Scientist: Which surface of the target, a bacterial nitrite reductase [NAD(P)H] or one domain of it, does this antibody Fv cover?

Target sequence: MNDDDHVCLCFHVTRHKVMQFIRAERPKKASQLSECYGAGTGCGWCRPFLEKMMQESDPAEAELPEASVYAKERATYRQK

Starting Fv: VH: QVQLQESGPGLVKPSETLSLTCTVSGFSVSVSMLHWVRQAPGKGLEWLGVIYPFGITYYNTPFTSRLTISVDTSKNQFSLKLSSVTAADTAVYYCARNDDENELHWGQGTLVTVSS VL: EIVLTQSPDFQSVTPKEKVTITCRASQSASYLVHWYQQKPDQSPKLLIKHASTLLSGIPSRFSGSGSGTDFTLTINSLEAEDAATYYCQQDDWSSWTFGQGTKLEIK

The predicted pose of the binder on its target:
């Protein structure tokens, strides 16, 4: 996943915005990333990946799926 | 339609392991966020834990040493194991799933009694 | 661990009156608090997510407000069918915490 790809597809929050929020605000819990343009508060798909970004000492070290795979898996998650 | 159904023994002896299965239809356990919640008779709701996609689990702190949540993708089921049970573990156990609008779909619940 | 304390524990209420239930968090929960209704022998039902967002199919007489540590569920004109136990719940994605519940009965 590149920096300009969306981690939160519900609210179009990019990986870059999440990384900058973590570096600047130093949240203590992944759920505080909800303050980053509502990340994680839509469908909930991105929550495990936001948690993974929080677990790294540098959020850029989190290995996230390639953007097309990520979007495809999210579509499966949202399928009724 | 999304459906969840808990199953397992209704009676478990003290010190043994409580084992429950949630059988689901209308969605895949492999890409779902799946919770266990319990409610002791006449008491409030108590969250036990969640399993996220890729097998990431989080457990409520009092249960971290006794609780295991896992999935069986071949059967489209997920399960709860709670070891070393006591009478305090007597409760109705619910499985639940977050949907894509952040709504919860709950099973009907199953009563488990811990008694000699 | 965050603790949620509801008030009151129990209330007997006349139909058509306004009911207010409060939920206080021991530390900030931002807006990540939800409200549930549970009737006897039923699974809980989500009414309100993220402090104030009413779920589809829930009557408009229900509303929620608050952020940080203080949250309120309001039933503006109580109906007989609203007799139930109500729970607030904090959702920080890796942990849920429920309040102790508020039981409403109809006079």
């Amino acid at each position: 996943m590149n920096d300009d790809d969306h981690v939160c597809l519900c609210f179009h929050v990019t990986r870059h915005k999440v990384m900058q929020f973590i570096r600047a605000e130093r949240p203590k819990k992944a759920s505080q990333l909800s303050e980053c343009y509502g990340a994680g508060t839509g469908c909930g798909w991105c929550r495990p990946f936001l948690e993974k970004m929080m677990q790294e000492s540098d959020p850029a070290e989190a290995e996230l799926p390639e953007a097309s795979v990520y979007a495809k898996e999210r579509a499966t998650y949202r399928q009724k | 339609q999304v459906q969840l159904q808990e199953s397992g023994p209704g009676l478990v002896k003290p010190s043994e392991t409580l084992s429950l299965t949630c059988t689901v239809s209308g969605f895949s356990v492999s890409v779902s966020m799946l919770h266990w919640v319990r409610q002791a008779p006449g008491k409030g709701l108590e969250w036990l834990g969640v399993i996220y996609p890729f097998g990431i689990t989080y457990y409520n702190t009092p249960f971290t040493s006794r609780l295991t949540i896992s999935v069986d993708t071949s059967k489209n089921q997920f399960s709860l194991k709670l070891s070393s049970v006591t009478a305090a573990d007597t409760a109705v156990y619910y499985c639940a799933r977050n949907d894509d609008e952040n709504e919860l779909h709950w099973g009907q619940g199953t009563l488990v009694t811990v008694s000699s | 661990e965050i603790v949620l304390t509801q008030s009151p524990d129990f209330q007997s209420v006349t139909p058509k009156e306004k009911v207010t239930i409060t939920c206080r968090a021991s530390q900030s929960a931002s807006y990540l608090v939800h409200w549930y209704q549970q009737k006897p022998d039923q699974s809980p039902k989500l009414l309100i997510k993220h402090a104030s967002t009413l779920l589809s199919g829930i009557p408009s007489r229900f509303s929620g407000s608050g952020s940080g540590t203080d949250f309120t569920l309001t039933i503006n004109s109580l109906e007989a069918e609203d007799a139930a136990t109500y729970y607030c719940q904090q959702d920080d994605w890796s942990s849920w915490t429920f309040g102790q519940g508020t039981k409403l009965e109809i006079k």

Colleague: A largely helical face. The light chain covers Lys29 to Thr41, the heavy chain reaches Thr76 to Arg78, and they meet around Arg47. Antibody residues are always marked heavy or light; the others are the target's. Numbering is sequential along each chain. All structures and binding effects here are computed, not measured.

Scientist: The template, our best design so far, begins as the starting Fv. What does tyrosine in place of light Asp92 do?

Colleague: Predicted affinity decreases sharply. This CDR-L3 aspartate forms a salt bridge with Lys29, which neutral tyrosine cannot do. That may explain the drop, but the variant cannot be placed reliably.

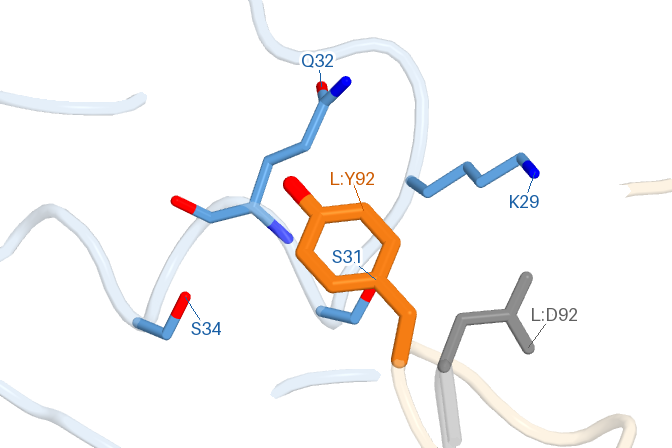
Tyrosine (orange) in place of light Asp92 (gray), overlaid on the template's pose near target Lys29 and Ser31 (blue). Dashes in these pictures mark polar contacts in a single prediction; the text follows the consensus of the predictions, so the two can differ.

Scientist: And that same substitution with tyrosine in place of light Ser94?

Colleague: It also ranks far lower. The serine only grazes Glu51, and a ring there fails to make up for replacing the aspartate. The pose is again too uncertain to interpret.

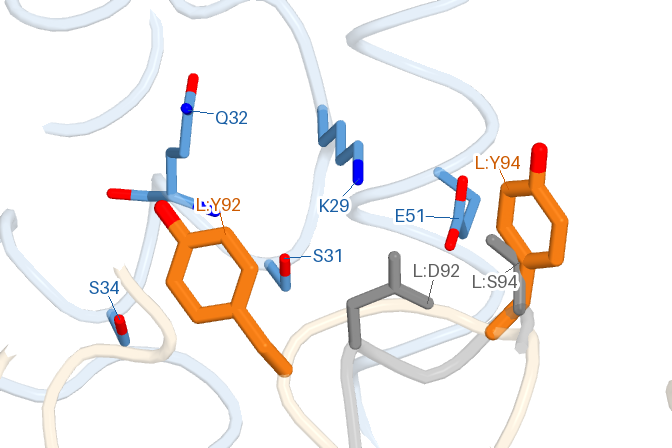
Tyrosines in place of light Asp92 and light Ser94, overlaid on the template's pose near Lys29 and Glu51.

Scientist: What about serine in place of heavy Gly26?

Colleague: It is predicted to be tolerated, without gain. The glycine brushes Gln79 and Lys80, while serine makes no lasting contact, suggesting this CDR-H1 position is peripheral.

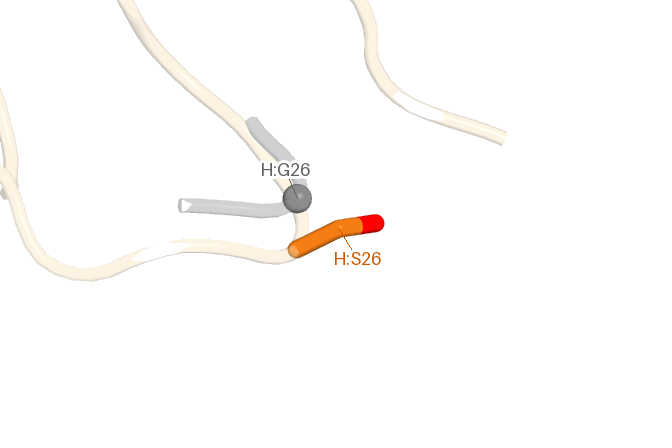
Serine in place of heavy Gly26, with no target residue close enough to draw.

Scientist: Aspartate in place of heavy Ser32, with glycine in place of heavy Asp100?

Colleague: The pair is computed to be highly unfavorable. The serine hardly meets Tyr77, but heavy Asp100 lies against Arg78 and pairs with its charge. Glycine gives that up and may loosen CDR-H3, though the variant has no dependable pose and either substitution could be responsible.

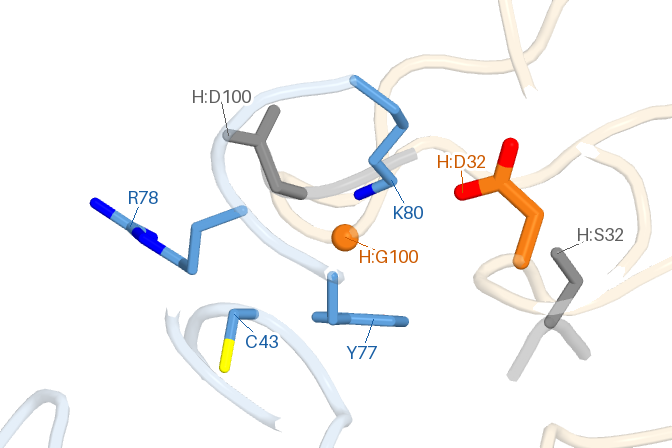
Glycine in place of heavy Asp100 and aspartate in place of heavy Ser32, near Tyr77 and Arg78.

Scientist: How about isoleucine in place of heavy Met33 and glutamate in place of heavy Asn98?

Colleague: The rank is about the same. Isoleucine keeps methionine's contacts with Gly44 and Tyr77. Glutamate forms a salt bridge with Arg47, which asparagine only skimmed, but heavy Asn102 loses its hydrogen bond to that arginine. Gains and losses may cancel.

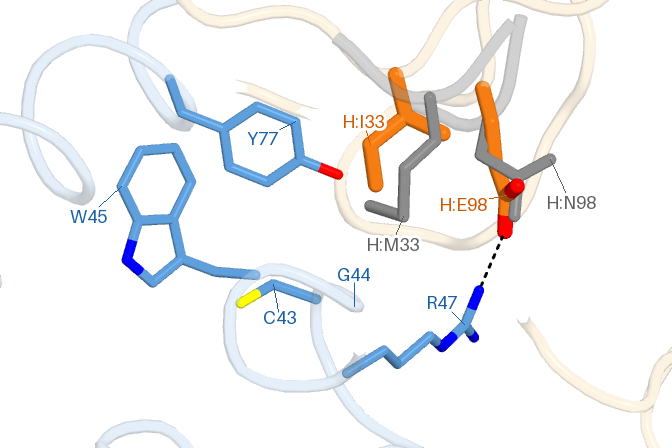
Isoleucine in place of heavy Met33 and glutamate in place of heavy Asn98, near Gly44, Arg47 and Tyr77.

Scientist: In CDR-H2, isoleucine in place of heavy Phe54 and phenylalanine in place of heavy Tyr58?

Colleague: Predicted affinity hardly moves, so the starting Fv remains the template. Isoleucine retains Phe49 and adds Pro48, and the ring at heavy position 58 meets Glu51 without its hydroxyl. Hydrogen bonds from CDR-H3 to Tyr77 disappear, perhaps offsetting the added packing.

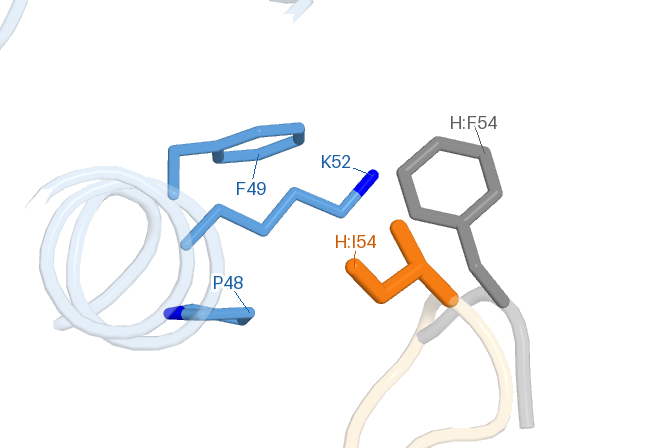
Isoleucine in place of heavy Phe54, near Pro48 and Phe49.

Scientist: What of isoleucine in place of heavy Met33 with tyrosine in place of heavy Phe54?

Colleague: This trial is predicted to strengthen binding, and both substitutions enter the template. Isoleucine keeps Tyr77 but leaves Gly44. Tyrosine preserves the ring contact with Phe49, reaches Pro65 and hydrogen-bonds to Glu73. Heavy Phe27 and heavy Ile56 gain packing too. A ring tipped with a hydroxyl seems suited to a nonpolar patch bordered by an acid, though neither substitution is tested alone.

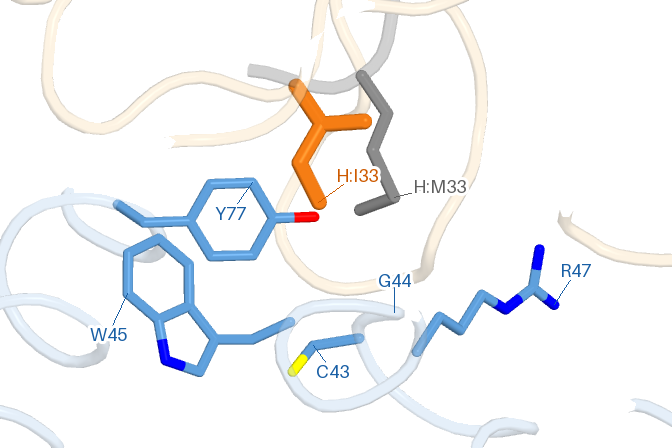
Isoleucine in place of heavy Met33, near Gly44 and Tyr77.

Scientist: Arginine in place of heavy Ser32, plus glycine in place of heavy Ile56?

Colleague: That ranks lower than the new template. Where serine brushed Tyr77, arginine hydrogen-bonds to the Lys80 backbone. Glycine, however, surrenders isoleucine's packing against Pro48, and heavy Val31 loses Glu73 and Thr76. The lost packing plausibly outweighs the new bond.

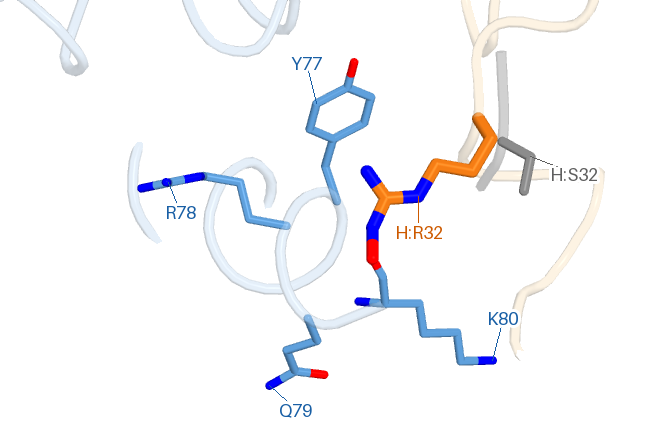
Arginine in place of heavy Ser32 near Tyr77 and Lys80, with the template overlaid on the new pose.

Scientist: And arginines in place of heavy Tyr54 and light His50?

Colleague: Together they are predicted to be severely damaging. The heavy arginine forms a salt bridge with Glu73 but abandons Phe49 and Pro65. The light arginine scarcely reaches Thr41, where histidine rested. Flexible charged chains may fit these surfaces less well than rings.

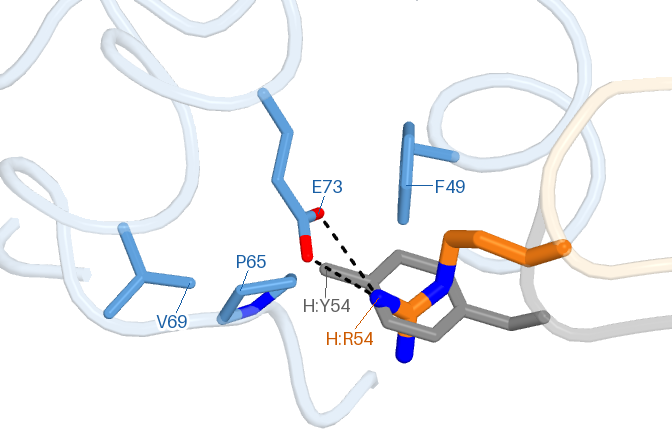
Arginine in place of heavy Tyr54, near Phe49, Pro65 and Glu73.

Scientist: What happens with alanine in place of heavy Ser32 and valine in place of heavy Asn98?

Colleague: Predicted affinity decreases. In this template the asparagine sits against Tyr77 and the serine grazes it. Neither replacement stays in contact with the target, so poorer coverage of that ring is a possible cause.

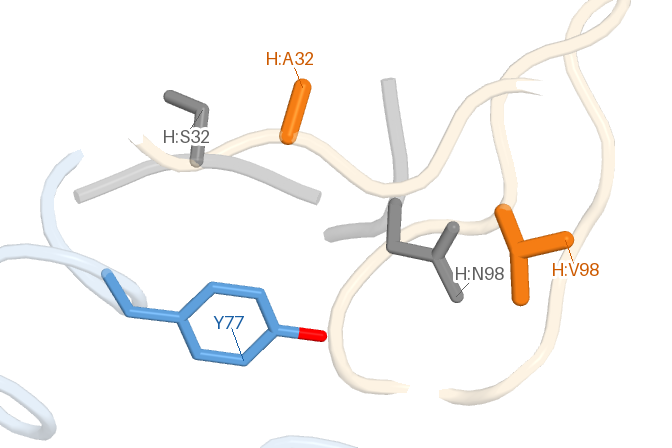
Valine in place of heavy Asn98 and alanine in place of heavy Ser32, near Tyr77.

Scientist: Methionine in place of heavy Asp100, with glutamate in place of light Trp93?

Colleague: That is predicted to weaken binding greatly. Methionine lies along Arg78 and Lys80 but lacks the salt bridge that aspartate now makes with Lys80. The tryptophan spans Ala30, Ser31, Ala39, Gly40, Arg47 and Leu50, whereas glutamate merely brushes Arg47. Both losses could matter.

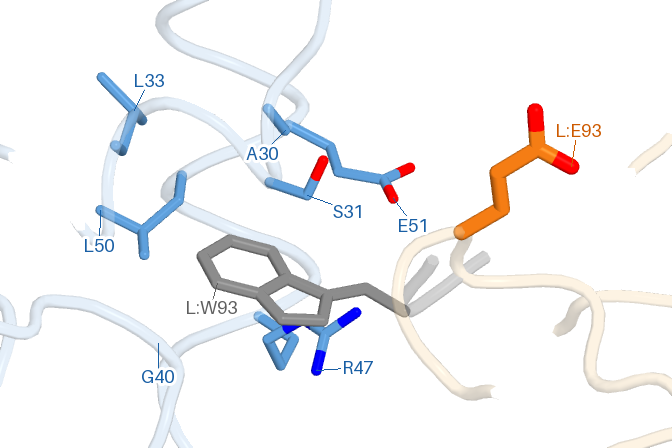
Glutamate in place of light Trp93, near Ala30, Arg47 and Leu50.

Scientist: What does lysine in place of heavy Tyr54 do by itself?

Colleague: It ranks lower. Like arginine, it pairs with Glu73 and lets go of Phe49 and Pro65, and in both trials CDR-H3 loses hydrogen bonds to Tyr77. A salt bridge apparently cannot replace tyrosine's combination of packing and hydrogen bonding.

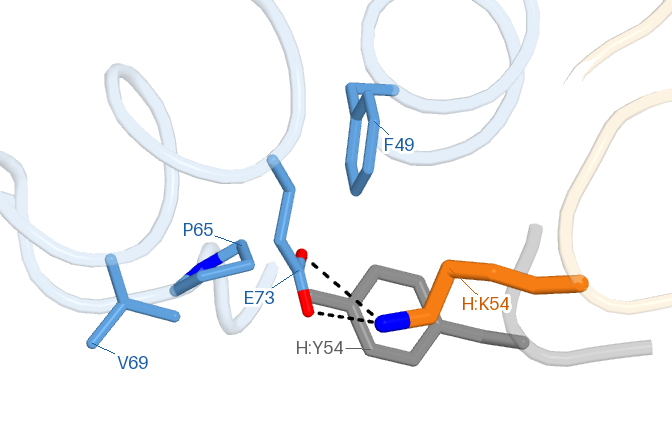
Lysine in place of heavy Tyr54, near Phe49, Pro65 and Glu73.

Scientist: And tyrosine in place of light Ser94, alone?

Colleague: It is computed to be unfavorable. The serine hydrogen-bonds to Glu51 in this template. Tyrosine instead bonds to the Arg47 backbone and leans on Arg47 and Glu51, while heavy Phe27 loses Gln79 and Lys80. Extra bulk here may shift the Fv at the expense of contacts elsewhere.

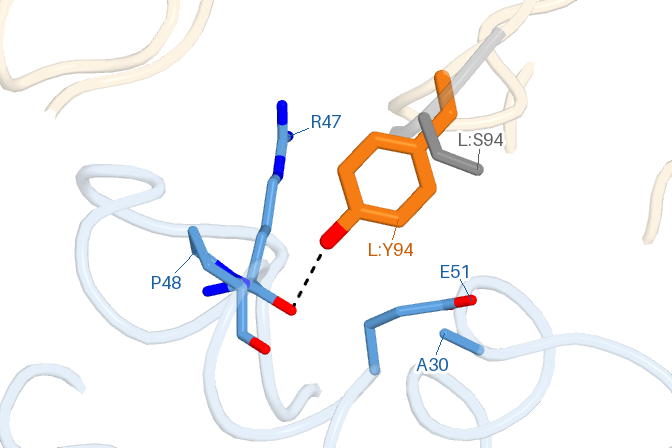
Tyrosine in place of light Ser94, near Arg47 and Glu51.

Scientist: How does leucine in place of heavy Asn102 fare?

Colleague: Predicted affinity increases, and leucine joins the template. The asparagine only skims Gly42 and Arg47 by this stage. Leucine settles against Arg47, and nearby heavy Asp100 gains contact with Cys43. Arginine has a hydrocarbon stem as well as a charge, which probably suits a nonpolar neighbor.

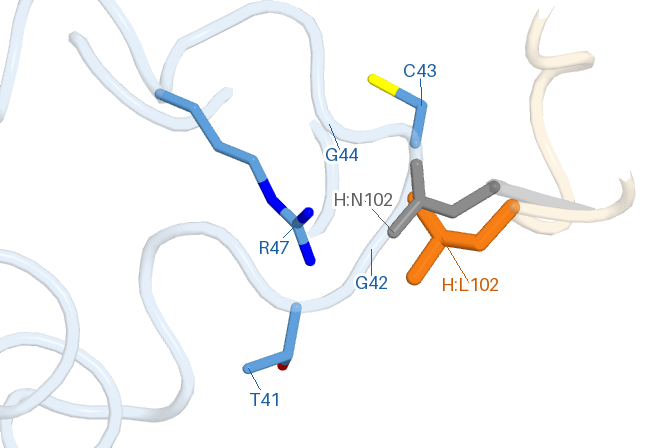
Leucine in place of heavy Asn102, near Gly42 and Arg47.

Scientist: Tyrosine in place of heavy Phe27, with asparagine in place of light Ser30?

Colleague: They are predicted to be tolerated, with no advantage, so the template stands. Tyrosine keeps Gln79 and bonds to its backbone, but drops phenylalanine's contact with Lys80. Asparagine, like serine, only grazes Glu35. It looks like an even trade.

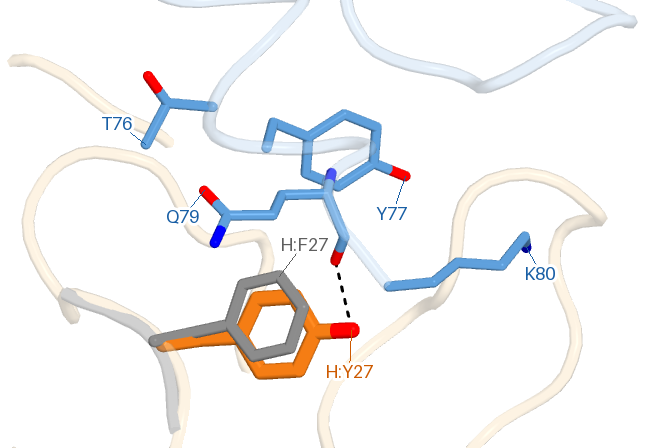
Tyrosine in place of heavy Phe27, near Gln79 and Lys80.

Scientist: What about tryptophan in place of heavy Tyr52 and alanine in place of light Asp92?

Colleague: The combination is predicted to weaken binding. Tryptophan holds Arg47 and Pro48 and adds Glu51. Alanine forfeits the salt bridge to Lys29 and a hydrogen bond to Ser31. That seems the likelier cause, given the earlier trials replacing this aspartate.

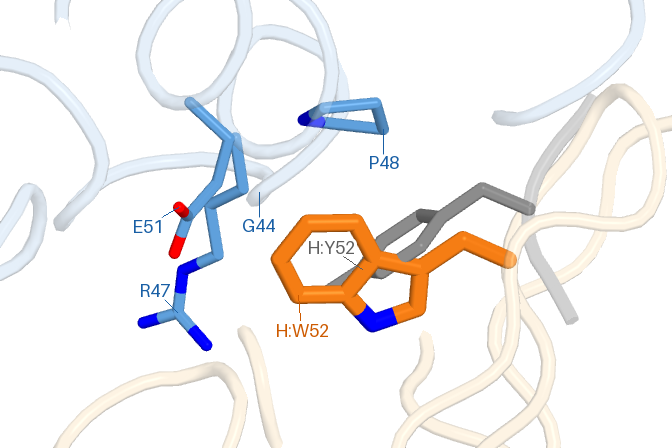
Tryptophan in place of heavy Tyr52, near Arg47, Pro48 and Glu51.

Scientist: And glycine in place of light Ser28 with proline in place of light Trp93?

Colleague: This variant ranks lower. Glycine trades a faint contact with Lys29 for a backbone hydrogen bond to Gln32. Proline retains Ala30, Ser31 and Arg47 but misses Ala39, Gly40 and Leu50, again suggesting that tryptophan's breadth matters.

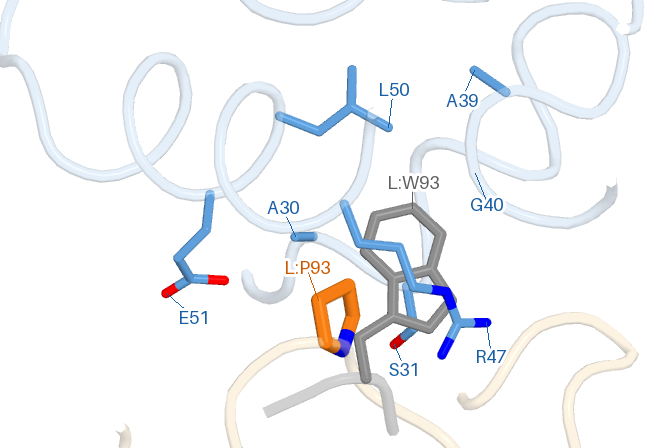
Proline in place of light Trp93, near Ala30, Ser31, Arg47 and Leu50.

Scientist: Which design is best overall?

Colleague: The one with isoleucine in place of heavy Met33, tyrosine in place of heavy Phe54 and leucine in place of heavy Asn102. It ranks far higher than the start, and its interface is predicted with confidence.

Final Fv: VH: QVQLQESGPGLVKPSETLSLTCTVSGFSVSVSILHWVRQAPGKGLEWLGVIYPYGITYYNTPFTSRLTISVDTSKNQFSLKLSSVTAADTAVYYCARNDDELELHWGQGTLVTVSS VL: EIVLTQSPDFQSVTPKEKVTITCRASQSASYLVHWYQQKPDQSPKLLIKHASTLLSGIPSRFSGSGSGTDFTLTINSLEAEDAATYYCQQDDWSSWTFGQGTKLEIK

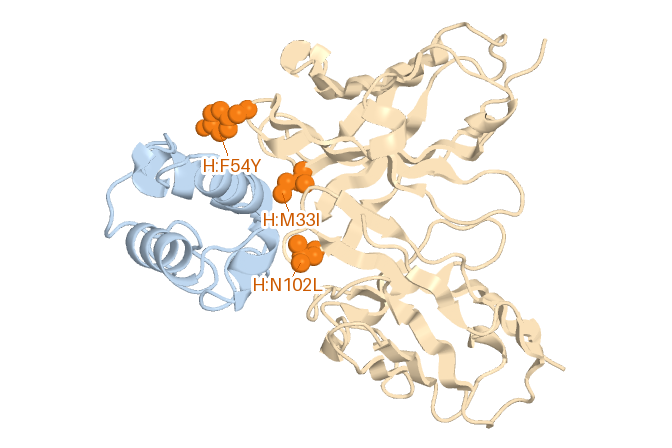
The final complex, with the target pale blue, the Fv pale orange and the substituted side chains as orange spheres.

Scientist: So what does this target want from a binder?

Colleague: The predictions favor broad packing flanked by acids. Around Arg47, that means a large aromatic at light Trp93, nonpolar heavy Leu102, a ring at heavy Tyr52 and a salt bridge from light Asp91. On the flanks, light Asp92 meets Lys29, and heavy Asp100 meets Arg78 and Lys80. Heavy Tyr54 covers Phe49 and Pro65 while bonding to Glu73, heavy Ile56 covers Pro48, and heavy Ile33 joins CDR-H3 in holding Tyr77.

They disfavor replacing light Asp92, a positive charge at heavy position 54 and a bulky ring at light position 94. Paired substitutions also argue, less directly, against shrinking light Trp93 or heavy Ile56 and against removing the charge of heavy Asp100. Here, a new hydrogen bond or salt bridge is seldom predicted to help if it costs existing packing.